Biochemist: The target is the ribonuclease P protein component from Ignavibacteria: MLLKTDNKHKRKLKSKKAIEEIFNSGKVVYSPDKKYRAHYLLHSNTDEFGVKFSVAVSKKAGNAVWRNRVKRLIRETNRLCNKELNDCCLQNKVELKIVFATNKINEKNSRKISLTDTQPPIEEILKRIKSGITSS
The starting minibinder is: DSYFLFALYSVVMENPNDVAEGLGVSLKRLDEIVNAESISPERIERVKAGLEKKGLLDKLENFQFDVLFDEEDDQ

Predicted complex (target, then binder):
């Protein structure tokens, strides 16, 4: 029996539905080193412009500690680096939904990862997505 | 299939030798196929057939992943 049902339950349903659309229909972009990828969609018929994102990691990529760390590093990188992309979305009146994911990186090949390791490949993903917006 | 493309890419990357064998291609060619900027419906069906040939469709059906949402930080 759920003791706190309202906001938490509704957010899960809305977030899961948004991710489902991206996972089924989204475009894919890879970091140059192929360690990371992103699935993304652009919408122009929405009330909300700007970047919205999540991070998804296959359970086979590593143990829970490793998976939680990589998810948090990607989230932190995106928060540090997405201003230009977010501003671009606001200016072009589009909503950009991104799901970042590990691609070839995993616990076996990258047991210890840091923000220094994560930032350059994620920045390049953001740059490539931005280029797709401005050229359309 | 609410997360089909994400699961498809992930299962291929987790089982590259088997998928390459099922498709009848080299690992290098598999990498080119899955790292293309977009994937056509025809290519999707070929990858699925390769998974089926290697008995990997259950891994696609049973694919599991964690999600971290940005909603916890509204500021």
């Amino acid at each position: 029996m759920l003791l706190k049902t309202d906001n938490k339950h509704k957010r899960k349903l809305k977030s899961k539905k948004a991710i489902e659309e991206i996972f089924n229909s989204g475009k894919v972009v890879y970091s140059p080193d192929k360690k990371y990828r992103a699935h993304y969609l652009l919408h122009s018929n929405t009330d909300e412009f700007g970047v919205k994102f999540s991070v998804a990691v296959s359970k086979k990529a590593g143990n829970a500690v490793w998976r939680n760390r990589v998810k948090r590093l990607i989230r932190e990188t995106n928060r540090l680096c997405n201003k230009e992309l977010n501003d671009c979305c606001l200016q072009n009146k589009v909503e950009l939904k991104i799901v970042f994911a590990t691609n070839k990186i995993n616990e076996k090949n990258s047991r210890k990862i840091s923000l220094t390791d994560t930032q350059p490949p994620i920045e390049e993903i953001l740059k490539r997505i931005k280029s797709g917006i401005t050229s359309s | 299939d609410s997360y089909f493309l994400f699961a498809l890419y992930s299962v291929v990357m987790e089982n590259p030798n088997d998928v390459a064998e099922g498709l009848g291609v080299s690992l290098k060619r598999l990498d080119e196929i899955v790292n293309a900027e977009s994937i056509s419906p025809e290519r999707i069906e070929r990858v699925k057939a390769g998974l089926e040939k290697k008995g990997l469709l259950d891994k696609l059906e049973n694919f599991q992943f964690d999600v971290l949402f940005d909603e916890e930080d509204d500021q």

Structural biologist: All structures and binding changes here come from computation, not measurement.

Biochemist: The binder's S2 grazes target F23 and N24, while its F6 packs against target F23, R37, A56 and A101. Is predicted binding lost with S2→A plus F6→K?

Structural biologist: Yes, it falls sharply, and no reliable pose emerges. Lysine probably suits that largely nonpolar patch poorly, though S2→A may contribute.

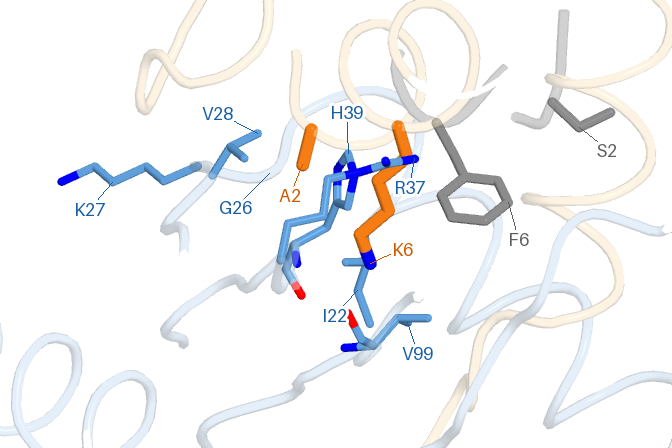
S2→A and F6→K overlaid on the earlier pose near target V28, R37 and H39, with old side chains gray, new ones orange and target residues blue. Only one of the repeated predictions is pictured each time, with dashes for its possible hydrogen bonds; some don't hold up in repeat predictions, and the text doesn't count them.

Biochemist: Binder L5 has no consistent target contact. Rate L5→K as positive, negative or null for predicted affinity.

Structural biologist: Negative, most likely. The placement becomes uncertain, and the contacts don't explain why.

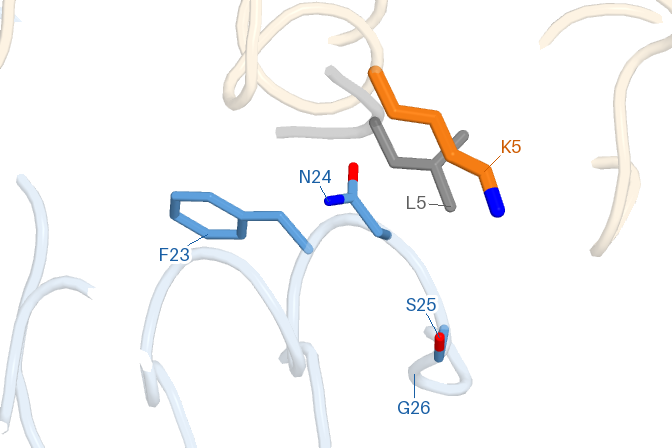
L5→K near target F23, N24 and S25.

Biochemist: Binder F63 rests on target S58, and binder D73 forms a salt bridge with target R79. Could F63→W with D73→S tighten the modelled hold?

Structural biologist: No, it's much looser, with no dependable pose. Tryptophan's bulk or the missing charge could be responsible.

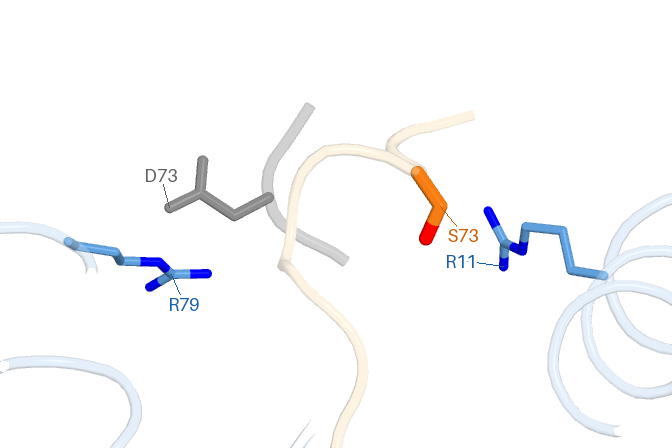
D73→S overlaid on the earlier pose near target R11 and R79.

Biochemist: The binder's strand residue F65 sits against target F23 and A56. Where does F65→T stand relative to the running best in predicted binding?

Structural biologist: Far behind, and without convincing docking. Threonine is probably too small to replace the ring's packing.

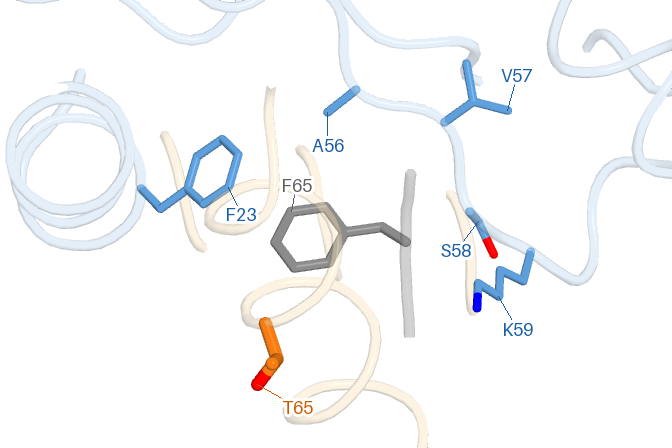
F65→T overlaid on the earlier pose near target F23 and A56.

Biochemist: Next come F6→Q, at the F23 patch, and D70→Y, whose aspartate touches target F53 and pairs with R79. Is predicted binding lost?

Structural biologist: Yes, it declines, and the pose is uncertain. Both an aromatic contact and a charge pair are removed, so I can't blame either alone.

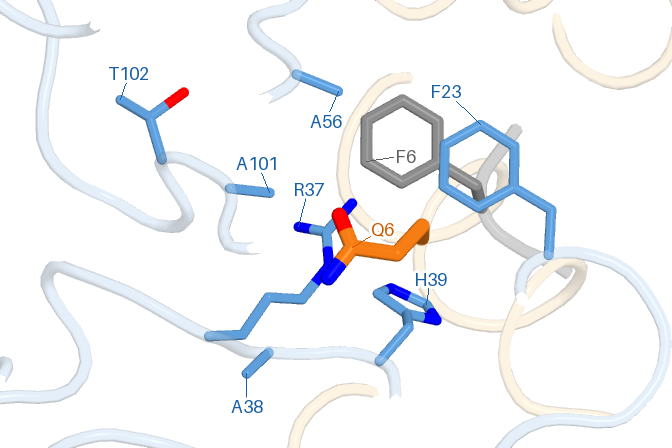
F6→Q overlaid on the earlier pose near target F23, R37 and A56.

Biochemist: How would you rate S2→M with F6→L, both beside target F23, for predicted affinity?

Structural biologist: Null, most likely, so the starting design remains the running best. The binder shifts: M2 meets target Y40, L41, K97 and V99, L6 meets H39 and V99, and binder E37 gains a backbone hydrogen bond with target V28. These contacts may offset those lost.

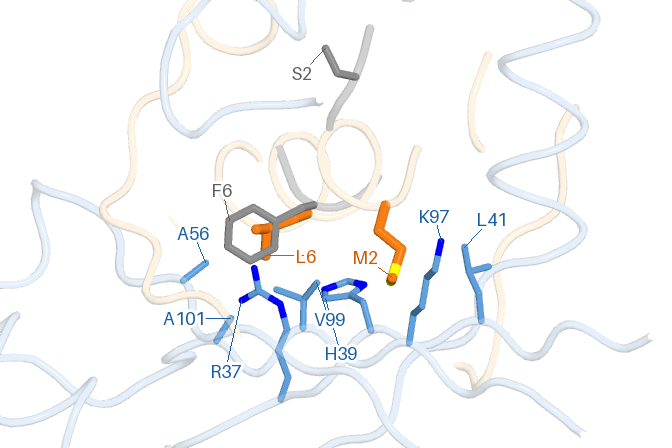
S2→M and F6→L near target H39, L41 and V99, with the old binder overlaid on the new pose.

Biochemist: Binder Y9 brushes target Y30 and R37. Binder L68 pairs its backbone with target V55 and lies against K71, R72 and R75. Could Y9→W plus L68→R tighten the predicted hold?

Structural biologist: No, it loosens greatly, leaving no trustworthy pose. Arginine among three positive residues suggests repulsion, although the tryptophan could also matter.

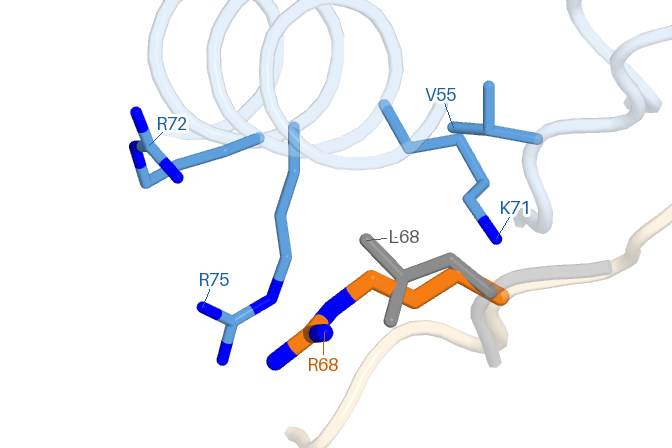
L68→R near target V55, K71, R72 and R75.

Biochemist: Binder F69 covers target S15, I19 and S54, and its neighbor D70 pairs with target R79. Where does F69→A with D70→E stand in predicted binding?

Structural biologist: Behind the running best, with uncertain placement. Glutamate keeps the charge, so I suspect the missing ring, but this design can't separate them.

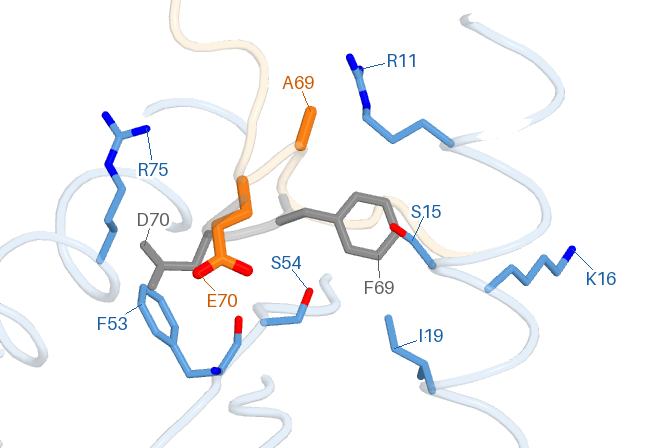
F69→A and D70→E near target I19, F53 and S54.

Biochemist: Binder N35 skims target Y30, K34 and N103, while F65 packs on target F23 and A56. Is predicted binding lost with N35→F and F65→N?

Structural biologist: Yes, heavily, and no credible pose remains. That echoes threonine at 65, though N35→F's share is unknown.

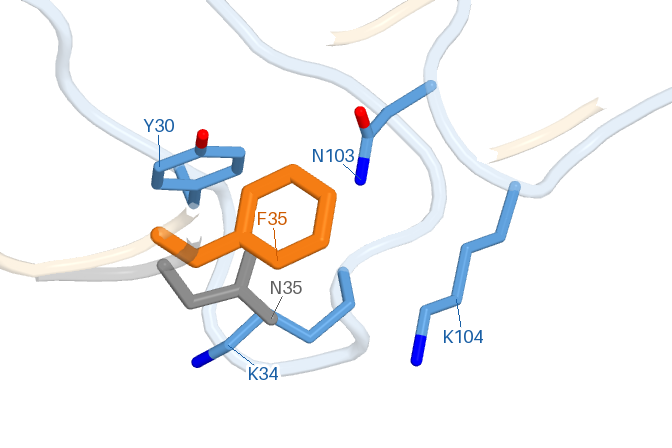
N35→F overlaid on the earlier pose near target Y30, K34 and N103.

Biochemist: Binder D66 pairs its backbone with target V57 and its charge with R67 and K71, while L68 lies along target K71, R72 and R75. Rate D66→R plus L68→I for predicted affinity.

Structural biologist: Strongly negative, most likely, with no settled pose. Charge reversal plausibly turns attraction into repulsion, and isoleucine's branching may also fit differently.

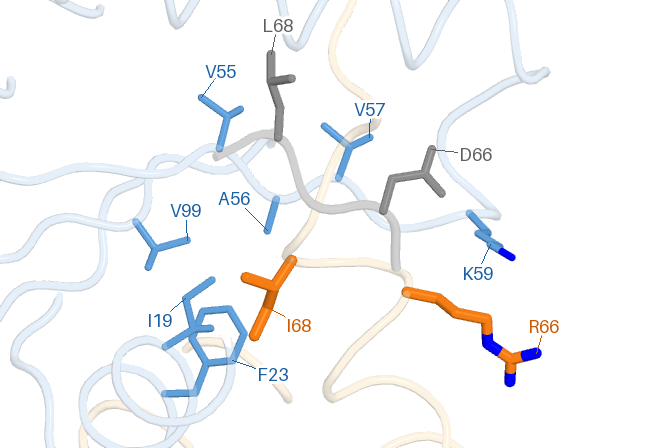
D66→R and L68→I overlaid on the earlier pose near target V55, V57 and K59.

Biochemist: In the binder's first helix, M13 leans on target K104. Could M13→Q tighten the modelled hold?

Structural biologist: Yes, and this becomes the running best. Q13 only grazes target N103, K104 and N106. An amide may suit that polar loop, but such light contacts don't really explain the gain.

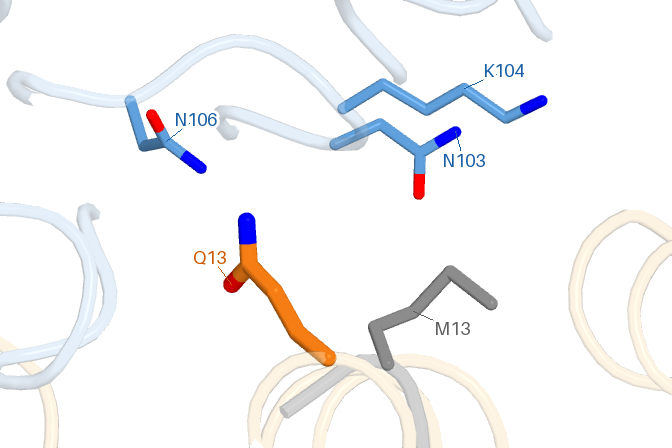
M13→Q near target N103, K104 and N106, with the old binder overlaid on the new pose.

Biochemist: Binder D1 lightly touches target F23 and N24, and Y9 now packs against target N103 and K104. Where does adding D1→Q and Y9→E leave predicted binding?

Structural biologist: Ahead, so both carry forward. Q1 stays peripheral, while E9 keeps the N103 contact and forms a salt bridge with K104. Binder Q13 also gains a hydrogen bond to target N106. The charge pair is a plausible reason, though its effect isn't isolated.

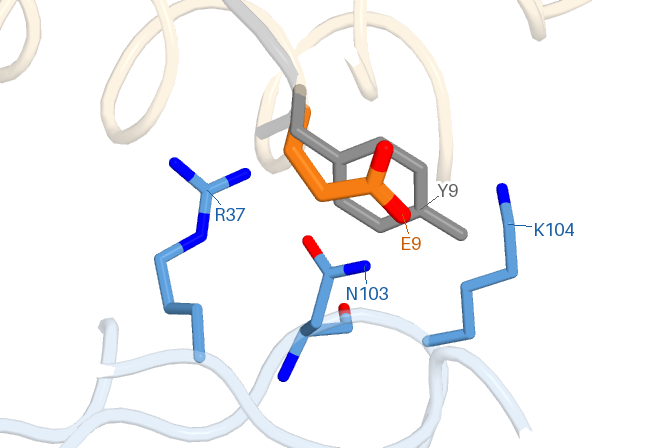
Y9→E near target R37, N103 and K104.

Biochemist: Is predicted binding lost with F69→S alone, replacing the ring on target S15, I19 and S54?

Structural biologist: Yes, it declines. S69 makes only glancing contact with target F53, S54 and R75. Binder D70 gains a backbone hydrogen bond with F53, apparently too little to replace the packing on I19.

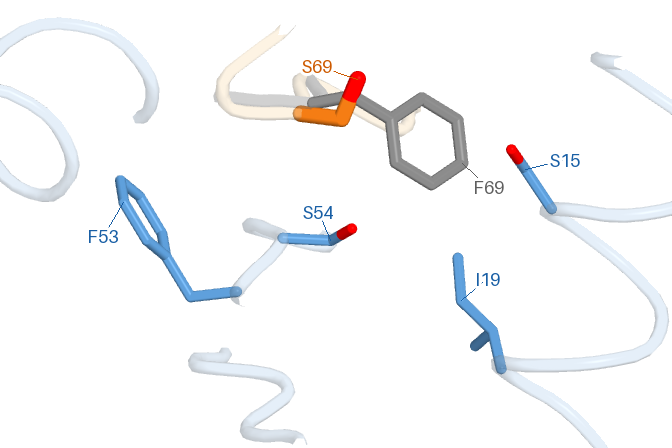
F69→S near target S15, I19, F53 and S54.

Biochemist: In the running best, F65 contacts target K16, F23 and A56. Rate F65→N alone for predicted affinity.

Structural biologist: Strongly negative, most likely, and the docking becomes unreliable. As with threonine, a small polar side chain seems unable to cover this patch.

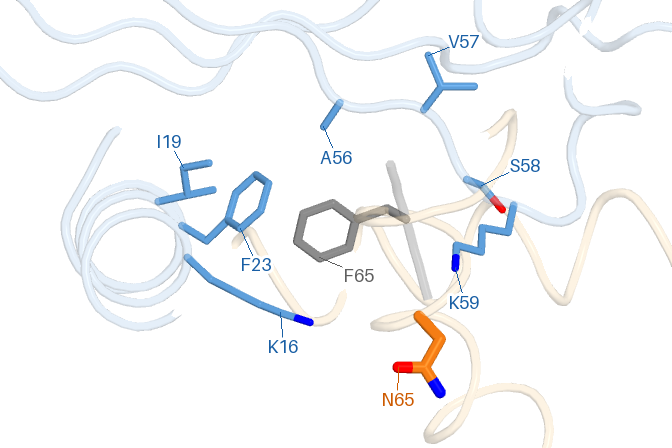
F65→N overlaid on the earlier pose near target K16, F23 and A56.

Biochemist: Binder L5 now grazes target Y30 and R37, and F6 still occupies the F23 patch. Could L5→A with F6→L tighten the predicted hold?

Structural biologist: No, it's far looser, with no clear pose. Leucine at 6 is tolerated alongside M2 in a shifted pose, so its effect may depend on context, or L5 may matter more than its contacts suggest.

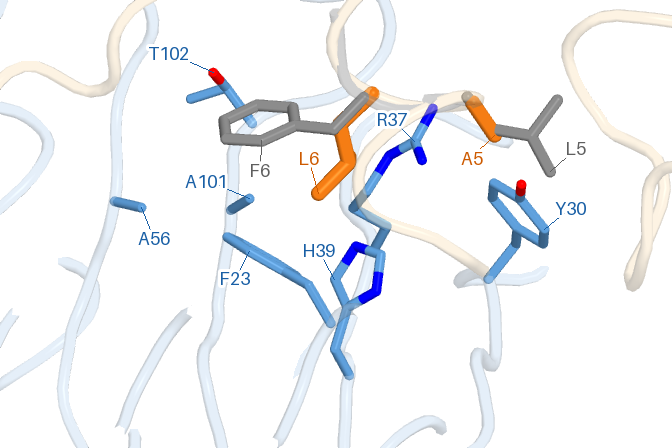
L5→A and F6→L overlaid on the earlier pose near target F23, Y30 and R37.

Biochemist: Binder S2 now hydrogen-bonds to target H39 and the backbone of F23, while F65 contacts target K16, F23 and A56. Where does S2→T with F65→Y stand in predicted binding?

Structural biologist: Ahead of the running best, so both stay. T2 keeps those bonds and adds packing on target K27 and V28, plausibly through its extra methyl. Y65 retains F23 and A56 but not K16. Binder E9 gains packing on target K104, while D66 loses some on R67. Either substitution could supply the gain.

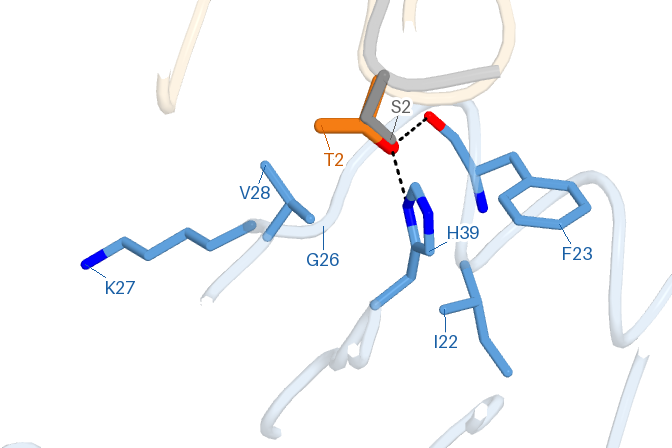
S2→T near target F23, K27, V28 and H39.

Biochemist: Which design is best overall?

Structural biologist: That one, carrying D1→Q, S2→T, Y9→E, M13→Q and F65→Y. Its predicted binding is far better than the start's, with a confidently modelled interface: QTYFLFALESVVQENPNDVAEGLGVSLKRLDEIVNAESISPERIERVKAGLEKKGLLDKLENFQYDVLFDEEDDQ

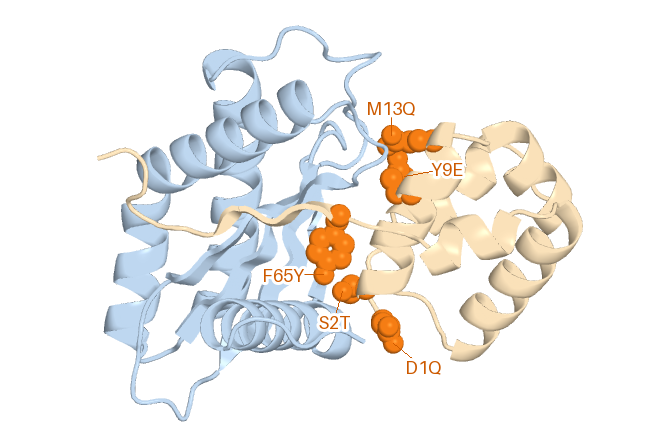
The final complex, with the target pale blue, the binder pale orange and substituted side chains as orange spheres.

Biochemist: What does this target want from a binder?

Structural biologist: The predictions favor a strand that pairs with target V55 and V57, together with aromatic packing: binder F or Y at 65 against target F23 and A56, F69 over I19, and probably F6 on the F23 patch. They also favor acids facing the target's positive charges, with binder D66 near R67 and K71, D70 near R79, and E9 near K104. Binder L68 lies along the target's basic helix, Q13 suits the polar N103–N106 loop, and T2 offers both hydrogen bonding and packing.

Avoid small polar residues at binder positions 65 and 69, and lysine at 5. Positive charges at 6, 66 and 68 also look unfavorable, though that evidence comes only from paired substitutions.